The target is an ester cyclase from Pseudomonadota: MSTAELATRLQTERQAVETLYRAFSENNPDLVDSVLAADWDDIPLAPGQGQGPEGIKPIIRSLADAFPDVRIVIHDMVQAPGQVAVRAEITGTHLGELFGIAATGKQVSFRLHEFHALENGRVVTTWHMEDWFGLFLQLGQFPQA

The starting antibody Fv, with its heavy chain (HC) and light chain (LC) each numbered sequentially, is: VH: QVQLVQSGAEVKKPGSSVKVSCKASGYNFERSLTHWVRQAPGQGLEWMGWILVILDKKQYNEKFKGRVTITADKSTSTAYMELSSLRSEDTAVYYCARMDIIGSYWGQGTTVTVSS VL: DIQMTQSPSSLSASVGDRVTITCKASQNIGLFLAWYQQKPGKAPKSLISSPLGSQSGVPSRFSGSGSGTDFTLTISSLQPEDFATYFCQQQGYARKTFGQGTKVEIK

Predicted starting complex, target first:
């Protein structure tokens, strides 16, 4: 692979991941169809989350319901061919119910760290961790078990 | 680019009302809080309230309870603030703003003068 | 409401001085505090928006620090264009409250 071909691939892969996050920040779930593989694997799945691109769409909508002004802010992105690691932050105002916790009116900011594997310009696997504990500390409440 | 453009200056008599408009562009208006803030001559900033169009939610500063009404028209991306039963101490510059954790964007301000 | 108390209400300083303005919240707001600069006849301009730090295009001489209830804006070397009024604003809730402002004047 030439230097020019590598640079093009990295740019394409960066744009795919940015579009995935834009689907969240814009509450536009259908954006994922252009950047996720049909067999995309989200690890771990949230309780009740279905497989693939159709499975993440209700999650995007639910996050926007709790935080209508939600944004995913990318702080850092580390790339190799077919791999993207993202250090990000989720911000928003808690204006809707989340995990049974009524809206608090609080501004929140919590970390999102993800690793993506890509093939043919599409994300095929995402490994993710959100700082939910930090969020619940900010809200002053924890979900009941 | 984010922009908020407000209606022009107004001169009002005590006991009347004023309605100030704020047209937003360059961002998702219905998913962002639009705030109203006023500043009397030589004074600090005073928050009046906010509206969030997507959830049809509002919150007002208790100080203005019953006198302030904040509305919006999402088809034109325009927020409105109406202040009724005007008094001379309501003379101020009225701002609309998007105040976000990543930054804030303010309208140019609308001067409202209440005089007898 | 969360009350924001700035100190001092005004100060006189010379070009090149280090200026410190403090802001105290009536309750814990975590890191969620913003600083604004306002010149006469103009809308406030955002300088610092915690937790994300300084705004794009803001000179590095402006820095914010603090958490919880006690916050500080520092101008490390005052410039002629920095003579203005500065406000803090809590961002910990959707409703907003502002400090009363600090006027920085030429000595």
């Amino acid at each position: 692979m030439s230097t020019a071909e590598l640079a093009t691939r990295l740019q394409t892969e960066r744009q795919a991941v940015e579009t995935l996050y834009r689907a969240f920040s814009e509450n536009n779930p259908d954006l994922v169809d252009s950047v996720l593989a049909a067999d995309w694997d989200d690890i771990p799945l949230a309780p009740g989350q279905g497989q693939g691109p159709e499975g993440i769409k209700p999650i995007i909508r639910s996050l926007a319901d709790a935080f209508p002004d939600v944004r995913i802010v990318i702080h850092d992105m580390v790339q190799a061919p077919g791999q993207v690691a993202v250090r990000a932050e989720i911000t928003g105002t808690h204006l809707g119910e989340l995990f049974g916790i009524a809206a608090t009116g609080k501004q929140v900011s919590f970390r999102l760290h993800e690793f993506h594997a890509l093939e043919n310009g599409r994300v095929v696997t995402t490994w993710h961790m959100e700082d939910w504990f930090g969020l619940f500390l900010q809200l002053g409440q924890f979900p009941q078990a | 680019q984010v922009q908020l453009v407000q209606s022009g200056a107004e001169v009002k008599k005590p006991g009347s009302s004023v309605k100030v408009s704020c047209k937003a562009s360059g961002y998702n208006f219905e998913r962002s809080l639009t705030h109203w803030v006023r500043q009397a001559p030589g004074q600090g900033l005073e928050w009046m309230g906010w509206i969030l169009v997507i959830l049809d939610k509002k919150q007002y500063n208790e100080k203005f309870k019953g006198r302030v009404t904040i509305t919006a028209d999402k088809s034109t991306s325009t927020a409105y603030m109406e202040l009724s039963s005007l008094r001379s101490e309501d003379t101020a510059v009225y701002y609309c703003a998007r105040m976000d954790i990543i930054g804030s964007y303010w309208g140019q301000g609308t001067t409202v003068t209440v005089s007898s | 409401d969360i009350q924001m108390t700035q100190s001092p209400s005004s100060l006189s300083a010379s070009v090149g001085d280090r200026v410190t303005i403090t802001c105290k919240a009536s309750q814990n707001i975590g890191l969620f505090l913003a600083w604004y600069q306002q010149k006469p006849g103009k809308a406030p301009k955002s300088l610092i928006s915690s937790p994300l730090g300084s705004q794009s295009g803001v000179p590095s001489r402006f820095s914010g620090s603090g958490s919880g209830t006690d916050f500080t804006l520092t101008i490390s070397s005052l410039q002629p264009e920095d003579f203005a009024t500065y406000f803090c604003q809590q961002q910990g809730y959707a409703r907003k409250t502002f400090g009363q402002g600090t006027k920085v004047e030429i000595k």

All structures and outcomes here come from computed predictions of the interface, not from measurements.

The first variant changes HC lysine 57 to serine, and predicted binding is weaker. The lysine, in CDR-H2, hydrogen bonds to the backbone of target Leu95, whereas the serine variant cannot be placed reliably on the target. The starting interface may depend on a side chain long enough to reach that loop. The starting design remains the current lead.

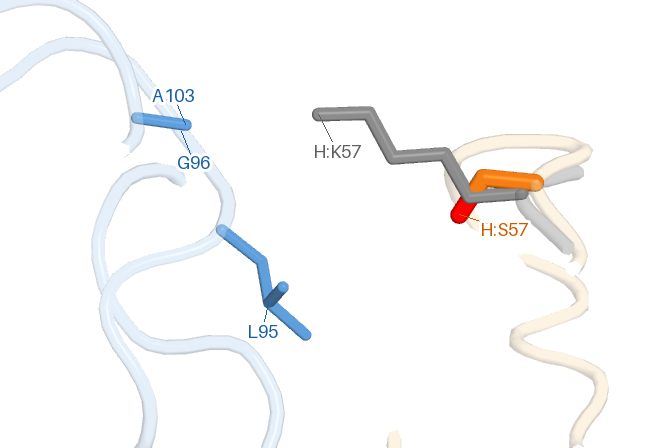
HC lysine 57 to serine, with the old side chain in gray, the new one in orange, and target Leu95, Gly96 and Ala103 in blue. Only one of the repeated predictions is pictured each time, with dashes for its possible hydrogen bonds; the text follows the consensus of the predictions, so the two can differ.

Changing HC isoleucine 101 to leucine in CDR-H3 strengthens predicted binding. Both isomers rest against target Thr91 and Gln107, so the differences lie elsewhere. HC Ser32 gains a hydrogen bond to target Arg71, HC Ile102 meets target Val73, and LC Phe32 reaches target Gln138, while HC Leu33 and HC Leu55 leave target Leu95. Moving the side chain's branch point may let the antibody settle differently. This variant becomes the current lead.

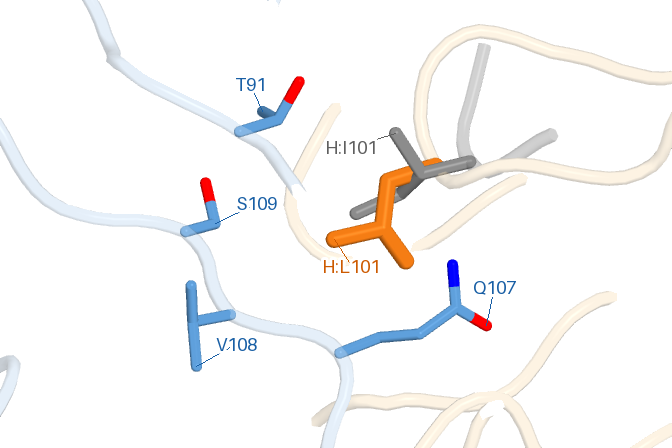
HC isoleucine 101 to leucine, beside target Thr91, Gln107, Val108 and Ser109.

With HC methionine 99 changed to leucine, predicted binding is about the same. This CDR-H3 methionine only grazes target Gln107, and leucine makes no consistent contact. HC Asp100 gains a salt bridge to target Arg71 while HC Ile102 loses target Val73, shifts that may offset each other. The change is not kept.

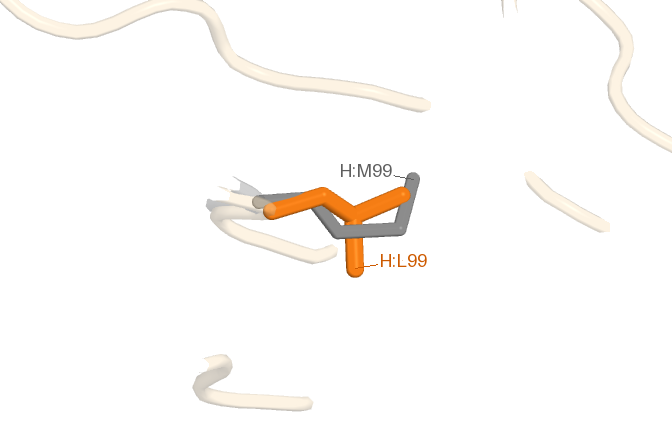
HC methionine 99 to leucine, with no target residue near enough to show.

The next variant combines HC arginine 31 to glutamate, HC leucine 101 to alanine and LC leucine 52 to aspartate. Predicted binding is much weaker, and no dependable pose emerges. In the current lead, HC Arg31 lies against target Asn27 and hydrogen bonds to the backbone of target Pro68, HC Leu101 covers target Thr91 and Gln107, and LC Leu52 skims target His75, Glu89 and Thr91. A lost hydrogen bond donor, reduced packing or a negative charge near target Glu89 could each contribute. All three changes are discarded.

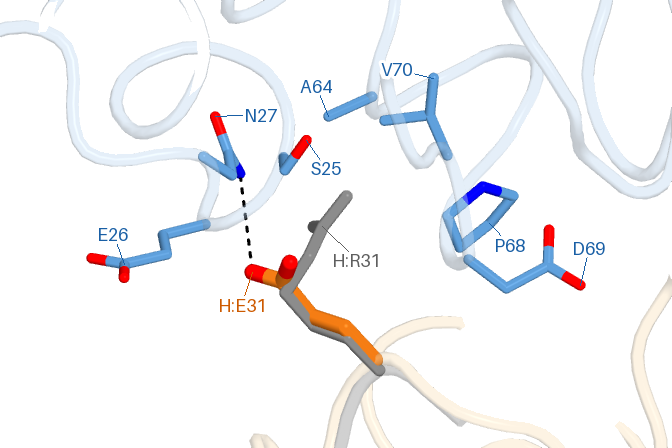
HC arginine 31 to glutamate, among target residues including Glu26, Asn27, Pro68 and Asp69.

In CDR-L3, changing LC tyrosine 93 to aspartate and LC arginine 95 to proline greatly weakens predicted binding. The tyrosine packs against target Lys106, the arginine has no regular partner on the target, and the variant's pose is uncertain. Proline might distort a loop that binds through its backbone, but the pair does not separate that effect from the loss of the ring. Neither change is kept.

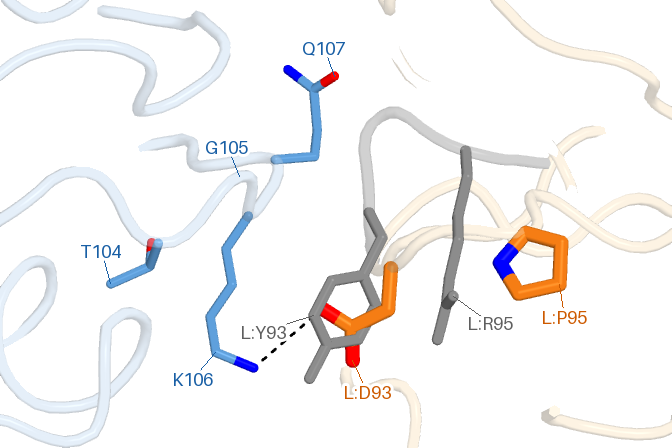
LC tyrosine 93 to aspartate and LC arginine 95 to proline, near target Thr104 through Gln107.

Predicted binding is stronger when LC glycine 92 changes to aspartate. The backbone hydrogen bond to target Gln107 survives, and the new carboxylate forms a salt bridge with target Lys106. HC Leu101 also gains contact with target Val108, and HC Ile102 with target Thr91. Adding a complementary charge without disturbing the backbone pairing plausibly explains the gain, and the aspartate joins the current lead.

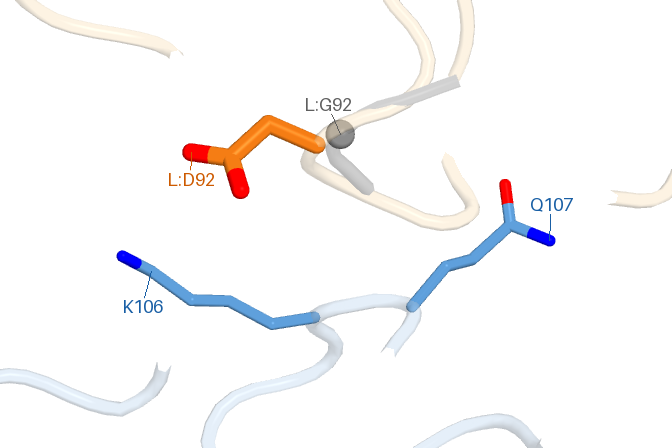
LC glycine 92 to aspartate, with target Lys106 and Gln107.

Changing HC lysine 57 to leucine leaves predicted binding essentially level. The hydrogen bond to the backbone of target Leu95 gives way to packing against the same residue. A nonpolar contact can apparently stand in for the polar one here. The current lead retains lysine.

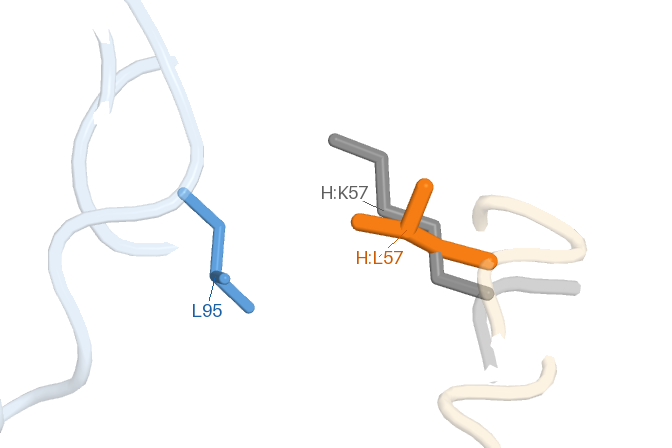
HC lysine 57 to leucine, next to target Leu95.

A variant changing HC isoleucine 54 to valine, in CDR-H2, gives stronger predicted binding. Either side chain only brushes target Pro68, although HC Arg31 now packs against that proline. The smaller residue may let the neighboring loop fit more closely, but its own contacts do not explain the result. Valine is carried forward.

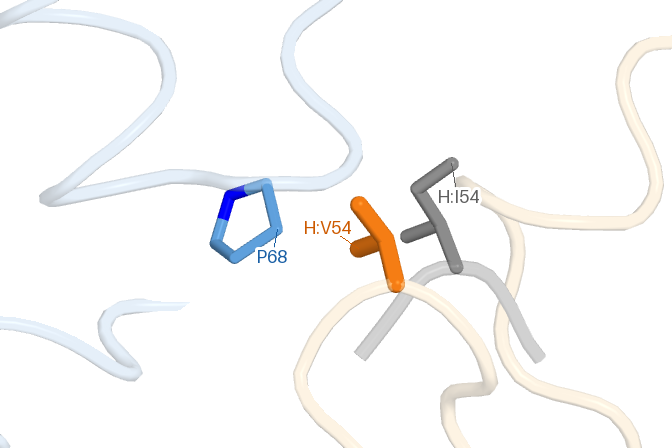
HC isoleucine 54 to valine, beside target Pro68.

When LC tyrosine 93 changes to histidine, predicted binding weakens. Both rings lie against target Lys106, so the contacts offer no clear cause. Histidine may be a poorer partner for the lysine's long hydrocarbon stem. Tyrosine stays.

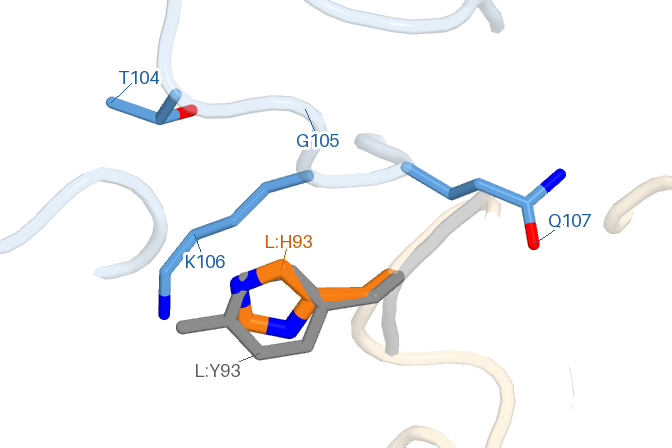
LC tyrosine 93 to histidine, with target Thr104, Gly105, Lys106 and Gln107.

The change of HC methionine 99 to leucine recurs, now in the updated current lead, and predicted binding hardly moves. Both residues make only glancing contact with target Gln107, which suggests that this position contributes little directly. The change is set aside.

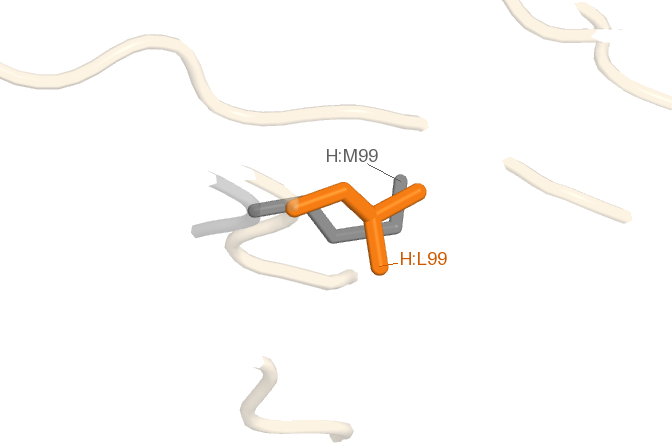
HC methionine 99 to leucine, with no target residue within drawing distance.

Together, HC valine 53 to proline, HC methionine 99 to leucine and HC isoleucine 102 to histidine make predicted binding stronger. HC position 53 has no lasting target contact before or after, and HC position 99 still just grazes target Gln107. HC position 102 exchanges packing against target Arg71, Val73 and Thr91 for a hydrogen bond to target Glu89. Elsewhere, HC Lys57 gains packing with target Leu95, while HC Arg31 loses it with target Pro68 and HC Leu101 with target Val108. Histidine suits a carboxylate partner, and proline may stiffen CDR-H2, but no single change can take the credit. All three enter the current lead.

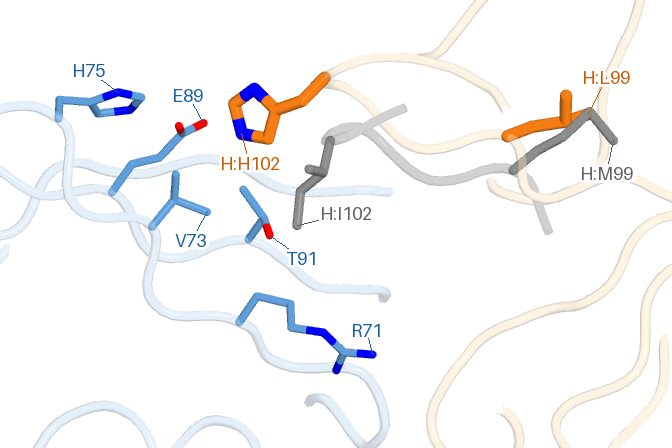
HC isoleucine 102 to histidine and HC methionine 99 to leucine, with target Arg71, Val73, His75, Glu89 and Thr91.

Changing LC leucine 52 to phenylalanine in CDR-L2 has little effect on predicted binding. Leucine sits against target His75, whereas the ring meets target Ser109. HC Leu101 regains target Val108, and HC Arg31 loses target Asn27. The larger residue seems merely to redistribute contacts and is not adopted.

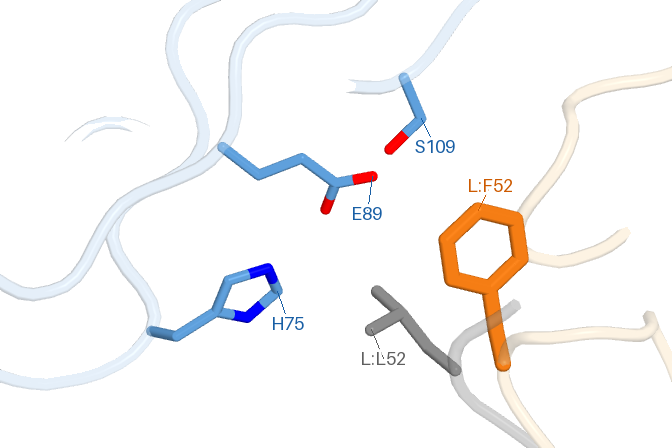
LC leucine 52 to phenylalanine, near target His75, Glu89 and Ser109.

Pairing HC lysine 57 to serine with LC proline 51 to asparagine leaves predicted binding about the same. Serine gives up the packing against target Leu95, both residues at LC position 51 skim target Glu89 and Ser109, and HC Leu101 gains contact with that target serine. Unlike the starting design, this one tolerates HC Ser57, perhaps because other contacts now hold the pose or because the second change compensates. The current lead is unaltered.

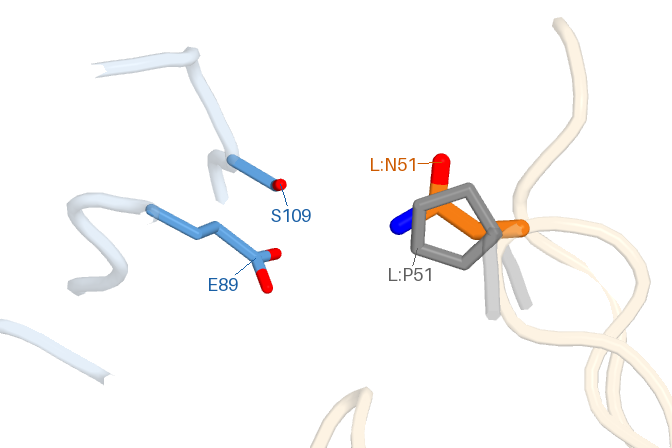
LC proline 51 to asparagine, with target Glu89 and Ser109.

With HC leucine 55 changed to isoleucine and LC phenylalanine 32 to lysine, predicted binding is stronger. HC position 55 stays against target Pro68. In CDR-L1, lysine preserves the ring's packing with target Gln138 and adds hydrogen bonds to that residue and to the backbone of target Gln107. HC Leu101 gains packing with target Val108, as does LC Asp92 with target Lys106, while HC Arg31 leaves target Asn27 and HC Ser32 loses its bond to target Arg71. A long hydrogen bond donor appears well suited to this polar patch, though its effect is not isolated. Both changes are kept.

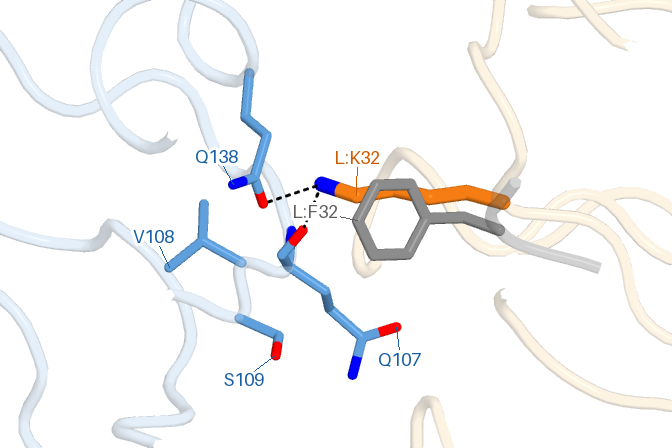
LC phenylalanine 32 to lysine, beside target Gln107, Val108, Ser109 and Gln138.

Another variant combines HC histidine 102 to isoleucine, LC glutamine 91 to glutamate and LC tyrosine 93 to aspartate, and predicted binding is roughly unchanged. Isoleucine trades the hydrogen bond and packing with target Glu89 for packing against target Arg71 and Val73, and HC Asp100 loses its salt bridge to that arginine. LC position 91 still brushes target Gln107, while LC Asp93 leaves target Lys106 and only grazes target Gly105 and Gln107. Tolerance of this aspartate hints that LC Pro95 drove the earlier large loss, although the surrounding sequence differs. None of these changes is kept.

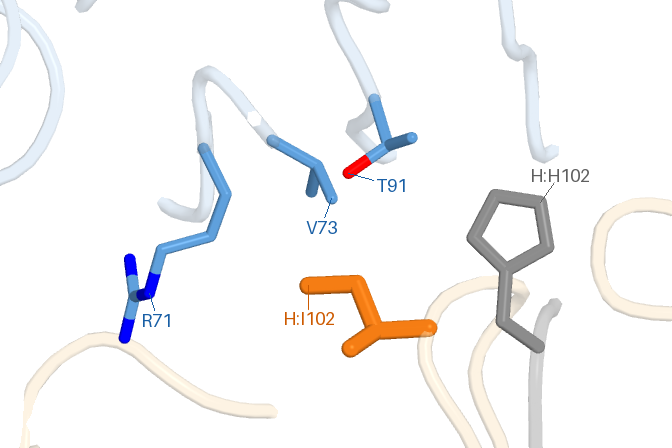
HC histidine 102 to isoleucine, with the previous binder superimposed on the new pose beside target Arg71, Val73 and Thr91.

The best design is therefore the current lead, carrying HC Pro53, Val54, Ile55, Leu99, Leu101 and His102 with LC Lys32 and Asp92. Its predicted binding is much stronger than that of the starting design, and its interface is modelled with confidence. Its sequence is: VH: QVQLVQSGAEVKKPGSSVKVSCKASGYNFERSLTHWVRQAPGQGLEWMGWILPVIDKKQYNEKFKGRVTITADKSTSTAYMELSSLRSEDTAVYYCARLDLHGSYWGQGTTVTVSS VL: DIQMTQSPSSLSASVGDRVTITCKASQNIGLKLAWYQQKPGKAPKSLISSPLGSQSGVPSRFSGSGSGTDFTLTISSLQPEDFATYFCQQQDYARKTFGQGTKVEIK

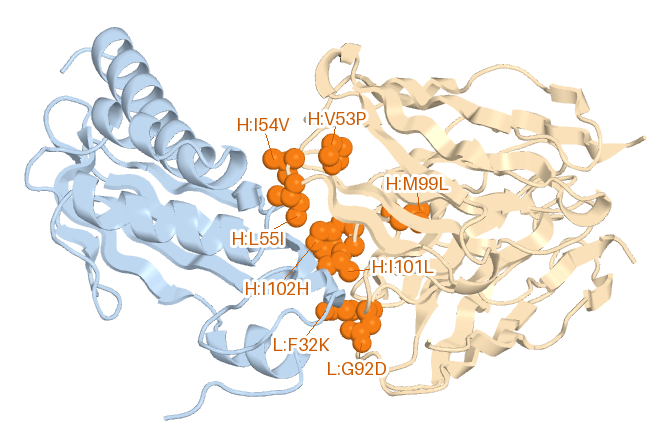
The whole final complex, with the target in pale blue, the binder in pale orange and side chains that differ from the start as orange spheres.

Against this target, the predictions favor a binder that grips the stretch from Gly105 to Ser109. LC Asp92 and LC Ala94 pair with its backbone, and LC Lys96 hydrogen bonds to target Gln107. Single changes support an acid at LC position 92 facing target Lys106, tyrosine over histidine at LC position 93, and leucine over isoleucine at HC position 101. Hydrogen bonding side chains at LC position 32 and HC position 102, facing target Gln138 and Glu89 respectively, have support only from combined changes.

Around the target's loops, the predictions favor nonpolar packing, with HC Leu52 and HC Ile55 against target Pro68, the smaller valine at HC position 54, and HC Trp50 and a long side chain at HC position 57 against target Leu95. HC Arg31 donates hydrogen bonds to the target backbone, and HC Asp100 pairs with target Arg71. The predictions argue against shortening HC position 57 in an otherwise unimproved interface, combining proline at LC position 95 with aspartate at LC position 93, and trimming HC Leu101 while placing acids at HC position 31 and LC position 52.